Target, a DUF1877 family protein from Clostridium: MNFYIGNSIEQLNVDDKNVELDDEMMEYLYSIKEKIPFVAFFTIDPYSDMVVEKNEISDIISMCDYVVKKQRLNDYDESEDIILAIRELNSLCQNALKQSKKIIVIGD

Starting nanobody binder, numbered sequentially along the chain: QVQLVESGGGLVQAGGSLRLSCAASGSISGFAYLGWYRQAPGKQRELVAAISNNGFIKYADSVKGRFTISRDNAKNTVYLQMNSLKPGDTAVYYCNLIDLDDDDADDYWGQGTQVTVSS

In silico complex, binder last:
């Protein structure tokens, strides 16, 4: 699942900077979702393409901060990889808000 | 630096209602997360309801449709309206606020309020 800054799927350049969360990372995050109070990330279907609106982006930023600061990722076998990916997602989402843009999610 | 005081707990018969309040000593408008947890004897503390600063609301499956979380930023207070109470809702209920603006997520917890639901 790939995350891009942009306002529409139709205008997306797939070579632009993006953050990837692979299937194993997504499976892990879904396995702990009941321990995470921030819900917008978990409304994303990993198998479809969608647009994430600005208020949802803010909630995703909070989820990213939460799981790192609360050490929710420490039980993942390669925890440094998922922590890096979540921090990169956080940075991408913050940059989208700074540009007054949305997030485009490209599923598998 | 923020102190939380829960109130509104008590003894109630099954099918009854209670409204919990969590009064904060300072502004709650800047917190990323406002939530209620509960803990029954011998069990882990569990999330009951949460409201984010972006307006997203989450309920535990066991309380969905019966409980409603709300906040009043002018009164610095978080509420939990509990309807159709069941004996399984018996627990100490804790208010929780999370600040994500510093290097560590700061958790603020109240001391808890007891809810007892009799059959």
């Amino acid at each position: 699942m790939n995350f891009y800054i942009g306002n529409s799927i139709e205008q997306l350049n797939v070579d632009d900077k993006n953050v990837e969360l692979d299937d194993e990372m997504m499976e892990y995050l879904y396995s702990i979702k009941e321990k995470i109070p921030f819900v917008a990330f978990f409304t994303i279907d990993p198998y479809s393409d969608m647009v994430v609106e600005k208020n949802e982006i803010s909630d995703i930023i909070s989820m990213c901060d939460y799981v790192v600061k609360k050490q929710r990722l420490n039980d993942y076998d390669e925890s440094e990889d998922i922590i890096l990916a979540i921090r990169e997602l956080n940075s991408l989402c913050q940059n989208a808000l700074k540009q007054s843009k949305k997030i485009i999610v490209i599923g598998d | 630096q923020v102190q939380l005081v829960e109130s509104g707990g008590g003894l109630v018969q099954a099918g009854g209602s209670l409204r919990l309040s969590c009064a904060a000593s300072g502004s709650i408008s800047g917190f990323a997360y406002l939530g209620w947890y509960r803990q029954a004897p011998g069990k882990q503390r569990e999330l009951v309801a949460a409201i984010s600063n972006n307006g997203f609301i989450k309920y535990a499956d066991s309380v969905k449709g019966r409980f409603t979380i709300s906040r009043d930023n002018a009164k610095n207070t978080v509420y939990l309206q509990m309807n159709s109470l069941k004996p399984g809702d018996t627990a100490v209920y804790y208010c929780n606020l999370i600040d994500l603006d510093d290097d560590d997520a700061d958790d603020y917890w109240g001391q808890g309020t007891q809810v007892t639901v009799s059959s």

None of these binders has been made or assayed, and all structures and binding effects are predictions.

## Variant 1: positions 31 and 54

Two replacements are made in the binder, Phe31 to Arg in CDR1 and Asn54 to Ser in CDR2, and predicted binding declines. In the parent sequence, Phe31 makes no consistent contact and Asn54 rests against target Ser58. The variant has no reliable docked model, so the loss cannot be traced to either replacement. Both are discarded.

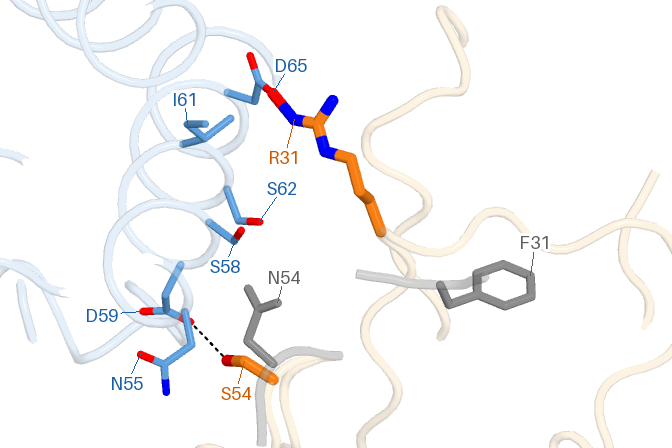
Phe31 to Arg and Asn54 to Ser near target Ser58, Asp59 and Ser62, with old side chains gray, new ones orange and target residues blue. Here and below, any dashes link polar atoms that lie close in one sampled model; the description keeps to bonds found in a majority of the models.

## Variant 2: position 100

Compared with the parent sequence, the binder carrying Leu100 to Glu in CDR3 loses predicted affinity. Leu100 lies against target Phe38, Ser62 and Asp65, and its backbone hydrogen-bonds to target Lys69. With Glu, no dependable binding mode emerges. A carboxylate is probably ill suited to a site flanked by an aromatic ring and another acid, and Leu stays.

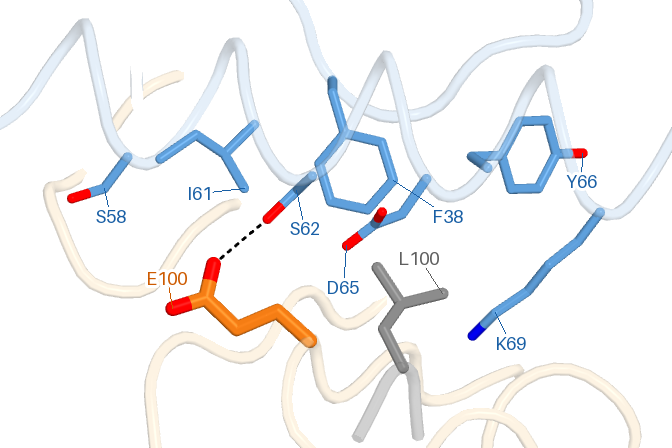
Leu100 to Glu, with target Phe38, Ser62, Asp65 and Lys69.

## Variant 3: positions 33 and 34

The variant with Tyr33 to Ala and Leu34 to Met, both in CDR1, is predicted to bind better. Tyr33 contacts target Pro37 and Phe38, whereas Ala reaches only Phe38; neither residue at 34 engages the target consistently. Binder Ile98 now meets Pro37, while binder Leu100 leaves target Phe38 and binder Ala105 leaves target Lys69. Removing the large ring may let the binder seat more closely, although this pair alone cannot establish that. Both replacements enter the parent sequence.

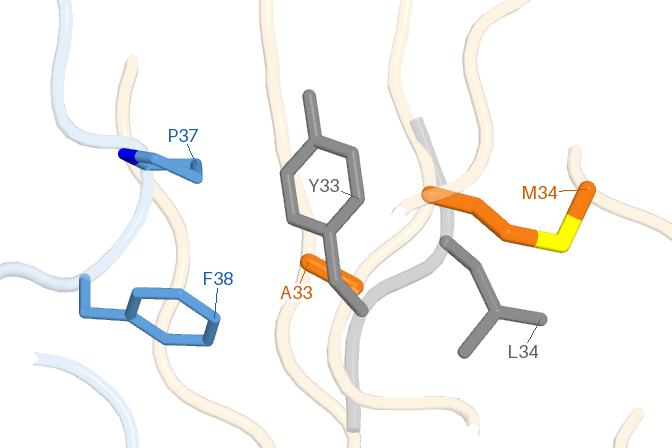
Tyr33 to Ala and Leu34 to Met, with target Pro37 and Phe38.

## Variant 4: position 33

With Ala33 to Tyr, the modelled interaction suffers greatly. The small contact between Ala33 and target Phe38 gives way to a complex that cannot be placed with confidence. Because Met34 is still present, this reversal points to Ala33 as the source of the preceding gain, and it is retained.

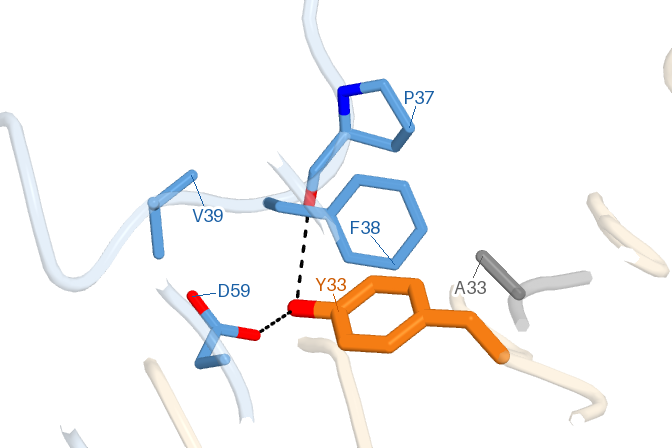
Ala33 to Tyr, with target Pro37, Phe38, Val39 and Asp59.

## Variant 5: position 32

Between the parent sequence and the Ala32 to Thr variant, neither is predicted to be clearly the better binder. Both CDR1 side chains touch target Phe38. Binder Lys58 and Leu100 gain contacts with target Ile36 and Phe38, respectively, but binder Ser52 loses its hydrogen bond to target Asp59. These changes may offset one another, and Ala32 remains.

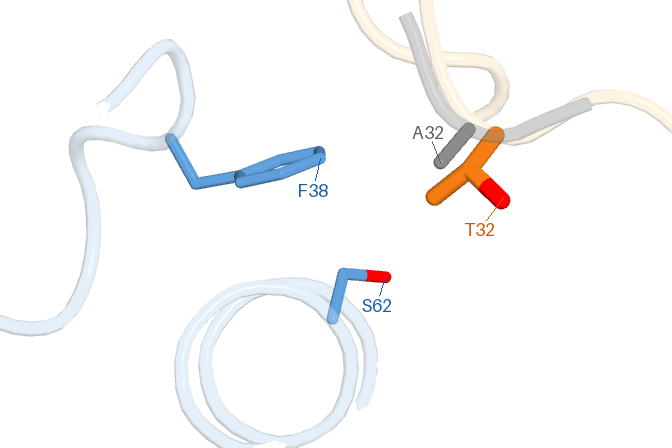
Ala32 to Thr, with target Phe38 and Ser62.

## Variant 6: position 98

For Ile98 to Asn in CDR3, the computed result is much poorer binding. Ile98 bridges target Pro37 and Tyr66, while the Asn variant yields no trustworthy arrangement. An amide between these rings would likely shed water without finding good hydrogen-bond partners. The replacement is dropped.

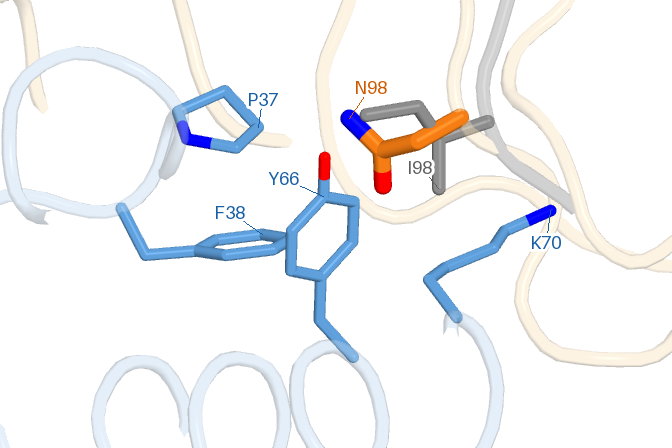
Ile98 to Asn, with target Pro37, Phe38, Tyr66 and Lys70.

## Variant 7: position 101

Asp101 to Thr is introduced in CDR3, and predicted binding improves greatly. Both residues only graze target Lys69, so their own contacts do not explain the gain. Elsewhere in the binder, framework Leu47 reaches target Pro37, the Asp99 backbone hydrogen-bonds to target Lys70, and Leu100 returns to target Phe38. Removing one charge from this very acidic loop may favor a better-fitting conformation. Thr101 is carried forward.

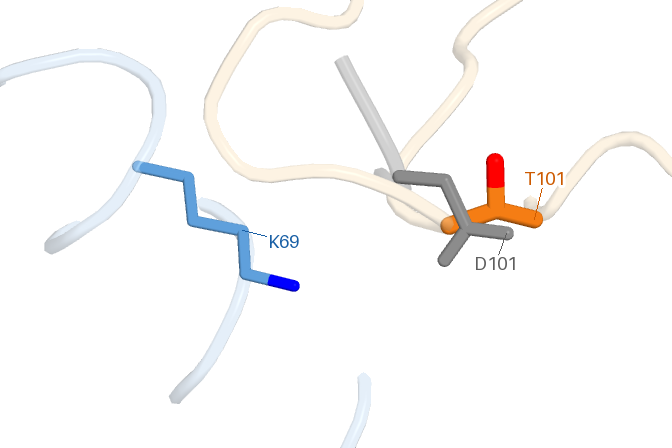
Asp101 to Thr, with target Lys69.

## Variant 8: position 33

Relative to the parent sequence, Ala33 to Gln brings a large loss of predicted affinity. Gln keeps the contact with target Phe38, adds one with Pro37 and hydrogen-bonds to the Pro37 backbone. However, binder Ala50 loses target Pro37, and binder Ser52 loses both target Phe38 and its bond to Asp59. As with Tyr, a larger side chain seems to interfere with the surrounding fit, and Ala33 is kept.

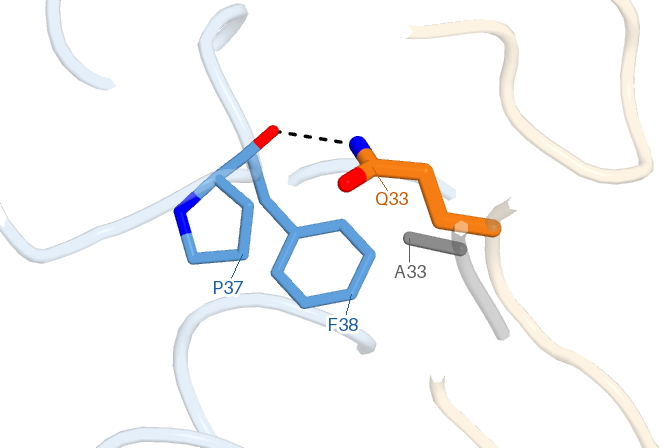
Ala33 to Gln, with target Pro37 and Phe38.

## Variant 9: positions 52 and 103

Combining Ser52 to Lys in CDR2 with Asp103 to Trp in CDR3 is predicted to be detrimental. Lys turns the hydrogen bond with target Asp59 into a salt bridge and touches Pro37 as well as Phe38. Where Asp103 only brushes target Lys69, Trp lies on Asp65, Val68 and Lys69 and makes a backbone hydrogen bond to Arg72.

The binder shifts, however. Despite some new contacts, its Leu47 and Ala50 leave target Pro37, and its Asn54 leaves target Ser58. The added bulk may displace a better arrangement, though either replacement could be responsible. Neither is adopted.

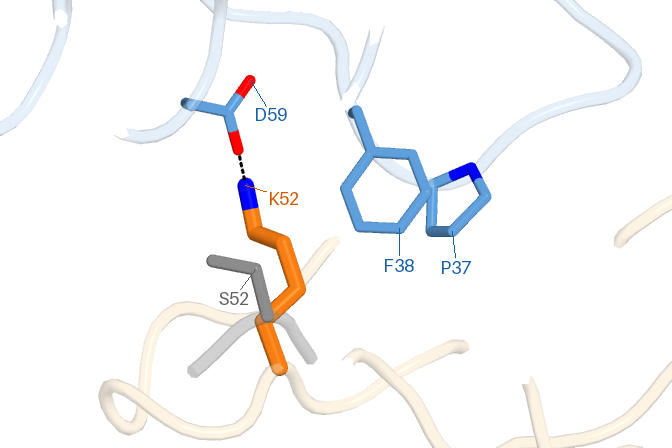
Ser52 to Lys, with target Pro37, Phe38 and Asp59.

## Variant 10: positions 98 and 99

The predicted interaction weakens with Ile98 to Pro and Asp99 to Glu in CDR3. Pro keeps target Tyr66 but does not reach Pro37, while Glu preserves the backbone hydrogen bond to target Lys70. Binder Phe56 also loses target Ala40. Reduced nonpolar coverage or a constrained backbone at 98 is a plausible cause, but it is not isolated. The parent sequence stands.

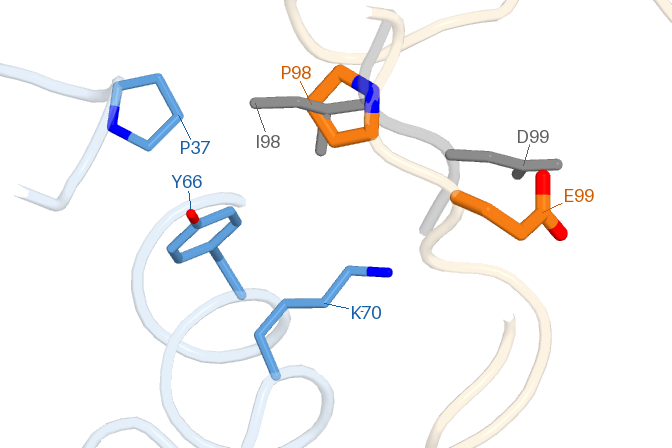
Ile98 to Pro and Asp99 to Glu, with target Pro37, Tyr66 and Lys70.

## Variant 11: positions 54 and 106

Of the parent sequence and the variant with Asn54 to Ser and Asp106 to Val, neither has a clear predicted advantage. Position 54 trades target Ser58 for Asp59, and position 106, in CDR3, gives up a marginal contact with target Lys70. Binder Ala105 gains side-chain contact with Lys70, while binder Asp99 loses its backbone bond there and binder Leu47 leaves target Pro37. The pair appears tolerated but is not retained.

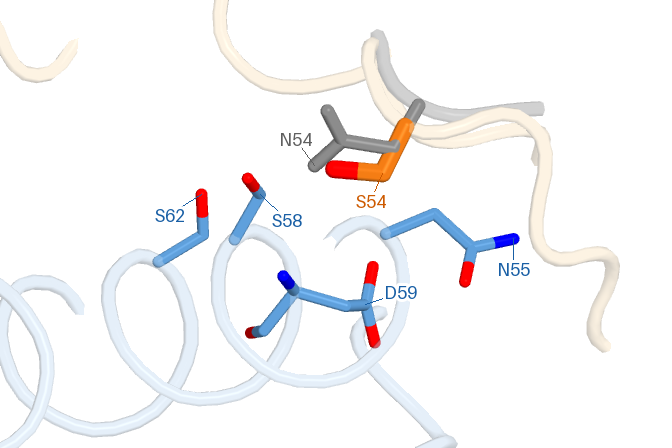
Asn54 to Ser, with target Asn55, Ser58, Asp59 and Ser62.

## Variant 12: position 103

Asp103 to Gln leaves computed binding essentially unaffected. Both side chains merely skim target Lys69, and no other contact changes. Neutralizing a CDR3 acid therefore does not seem to be helpful in itself. Asp103 remains.

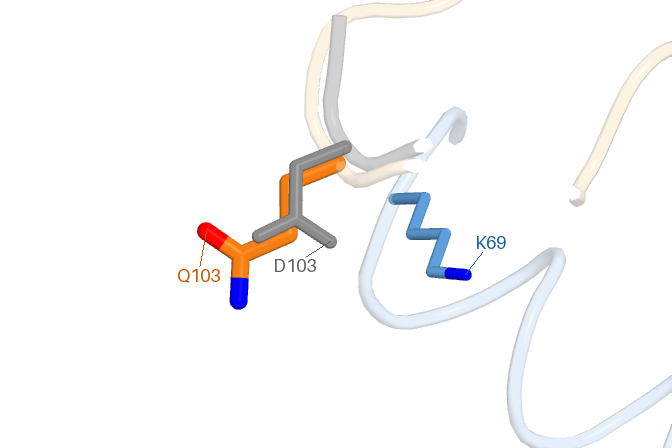
Asp103 to Gln, with target Lys69.

## Variant 13: position 107

Asp107 to Tyr is made in CDR3, and predicted binding falls sharply. Asp forms a salt bridge with target Lys70, whereas Tyr only leans against Lys70 and Tyr66. The backbone hydrogen bonds from binder Asp99 and Ala105 to Lys70 also disappear, as does the contact of binder Leu100 with target Phe38. The charge pair probably holds the lysine where the loop can engage it, so Asp107 stays.

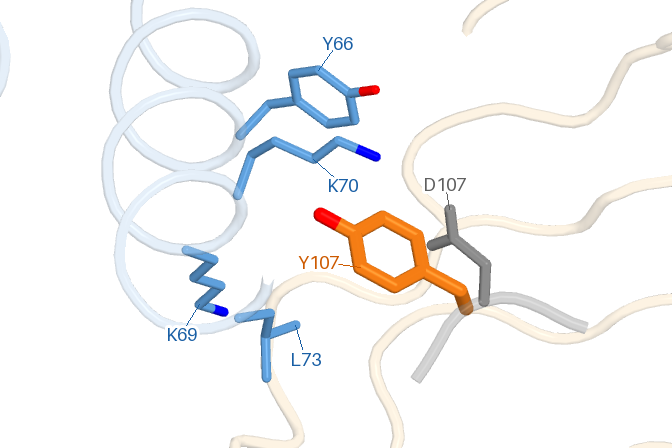
Asp107 to Tyr, with target Tyr66, Lys69 and Lys70.

## Variant 14: position 56

Against the parent sequence, the binder with Phe56 to Ser in CDR2 has lower predicted affinity. The ring covers target Val39, Ala40, Asn55, Glu56 and Asp59, while Ser scarcely reaches Val39 and Asp59. Binder Asn54 also loses target Ser58. This broad patch appears to need a large side chain despite its polar residues, and Phe56 is kept.

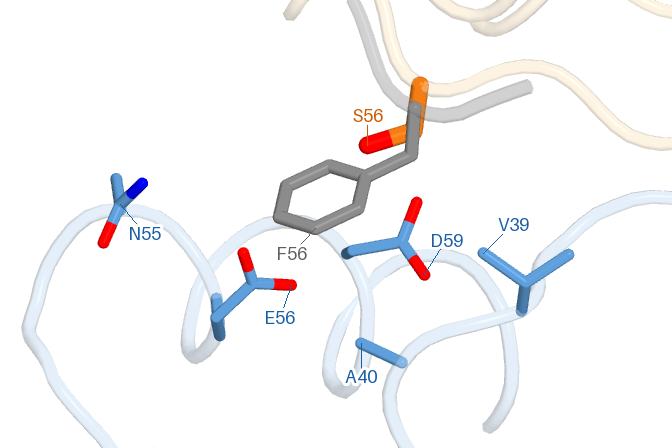
Phe56 to Ser, with target Val39, Ala40, Asn55, Glu56 and Asp59.

## Variant 15: positions 54 and 98

The pairing of Asn54 to Ser with Ile98 to Leu is predicted to be beneficial. Ser makes only faint contact with target Asn55, Ser58 and Asp59. Leu keeps target Tyr66 and exchanges Pro37 for Phe38 and Lys70. Binder Leu100 also gains Lys70, while binder Ala32 and Phe56 withdraw from target Phe38 and Ala40, respectively. The different branching of Leu may suit the two aromatic rings, although its contribution is not isolated. Both replacements join the parent sequence.

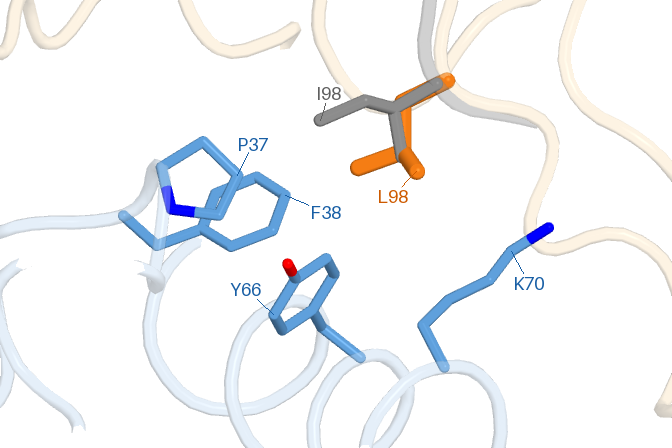
Ile98 to Leu, with target Pro37, Phe38, Tyr66 and Lys70.

## Variant 16: positions 32 and 52

With Ala32 to Ser and Ser52 to Thr, the modelled interaction suffers. Ser32 meets target Phe38 more fully than Ala does, and Thr52 preserves the contact with Phe38 and the hydrogen bond to target Asp59. Binder Ala33 takes over from Ala50 at target Pro37, while binder Asp99 and Leu100 lose their hold on target Lys70. Slightly greater bulk near Phe38 may disturb CDR3 indirectly, but the local contacts do not explain the decline. Both are set aside.

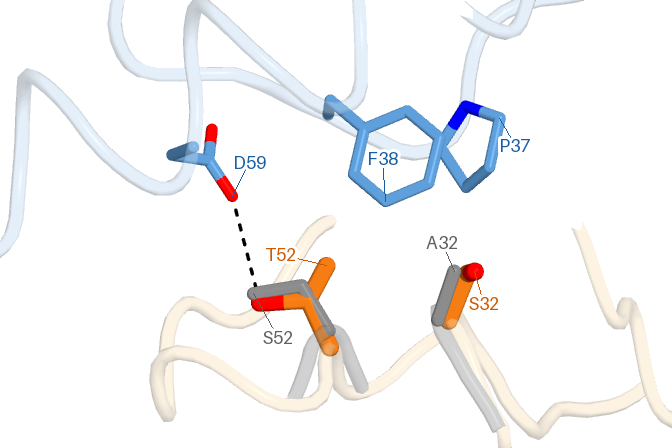
Ala32 to Ser and Ser52 to Thr, with target Pro37, Phe38 and Asp59.

## Variant 17: position 106

Between the parent sequence and the Asp106 to Trp variant, the predictions favor the parent. Asp is in slight contact with target Lys70, and Trp finds no stable partner. Binder Leu98 and Asp99 lose Lys70, and binder Leu100 loses target Asp65. New contacts from binder Ala32, Asp102 and Ala105 apparently do not compensate, suggesting that the large ring rearranges the loop unfavorably. Asp106 is retained.

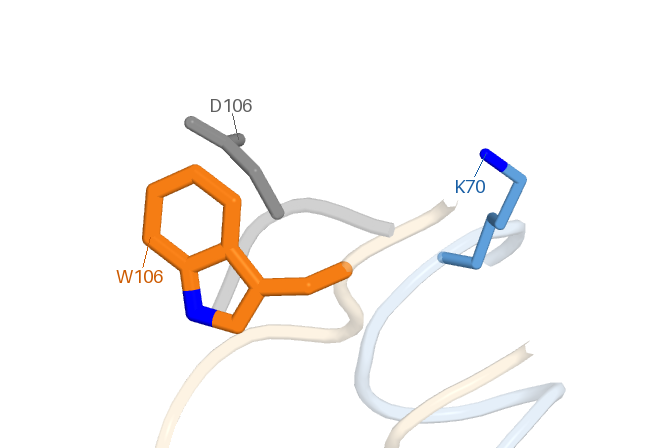
Asp106 to Trp, with target Lys70.

## Variant 18: positions 54 and 57

For Ser54 to Asn with Ile57 to Thr in CDR2, predicted binding is about the same. Asn replaces the faint contacts of Ser with hydrogen bonds to target Asp59, Ser62 and the Ser58 backbone. Position 57 stays at the fringe of target Val39, and binder Leu100 loses target Phe38 and Ser62. The polar gains may be offset by this lost packing, and neither replacement is kept. The result also suggests that Leu98 matters more than Ser54 in variant 15.

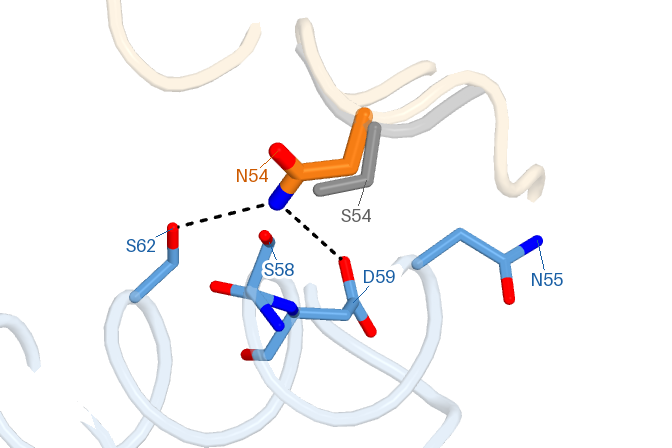
Ser54 to Asn, with target Asn55, Ser58, Asp59 and Ser62.

## Final design and target preferences

The best design overall is variant 15, which carries Tyr33 to Ala, Leu34 to Met, Asn54 to Ser, Ile98 to Leu and Asp101 to Thr. Its interface is modelled with confidence, and it is predicted to bind far better than the starting binder.

Final sequence: QVQLVESGGGLVQAGGSLRLSCAASGSISGFAAMGWYRQAPGKQRELVAAISNSGFIKYADSVKGRFTISRDNAKNTVYLQMNSLKPGDTAVYYCNLLDLTDDDADDYWGQGTQVTVSS

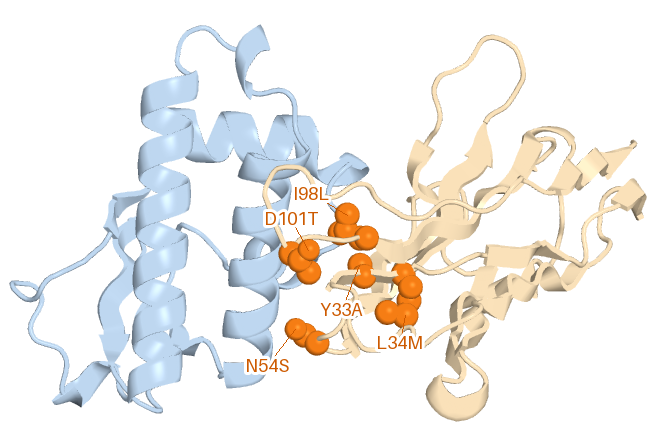
The final complex, with the target pale blue, the binder pale orange and side chains that differ from the start shown as orange spheres.

The predictions favor a close, largely nonpolar fit around the target's Pro37–Phe38 loop and helical Tyr66. On the binder, this means Ala at 33, a branched aliphatic residue at 98, Leu at 100 and Phe at 56 over the neighboring patch, with Leu47 and Ala50 against target Pro37. Polar anchors surround this core: binder Asp107 pairs with target Lys70, the CDR3 backbone bonds to target Lys69 and Lys70, and binder Ser52 bonds to target Asp59. Binder Lys58 also bonds to the backbone of target Lys33 and Ile36, although it is never varied. Thr is favored over Asp at binder position 101, probably indirectly, while position 54 appears to accept Ser or Asn and position 103 Asp or Gln.

The predictions disfavor Tyr or Gln at binder position 33, Asn at 98, Glu at 100, a small residue at 56, Trp at 106 and loss of the salt bridge at 107. Extra contacts from one side chain tend not to help when they come at the expense of the packing around target Pro37 and Phe38 or the bonds to target Lys70.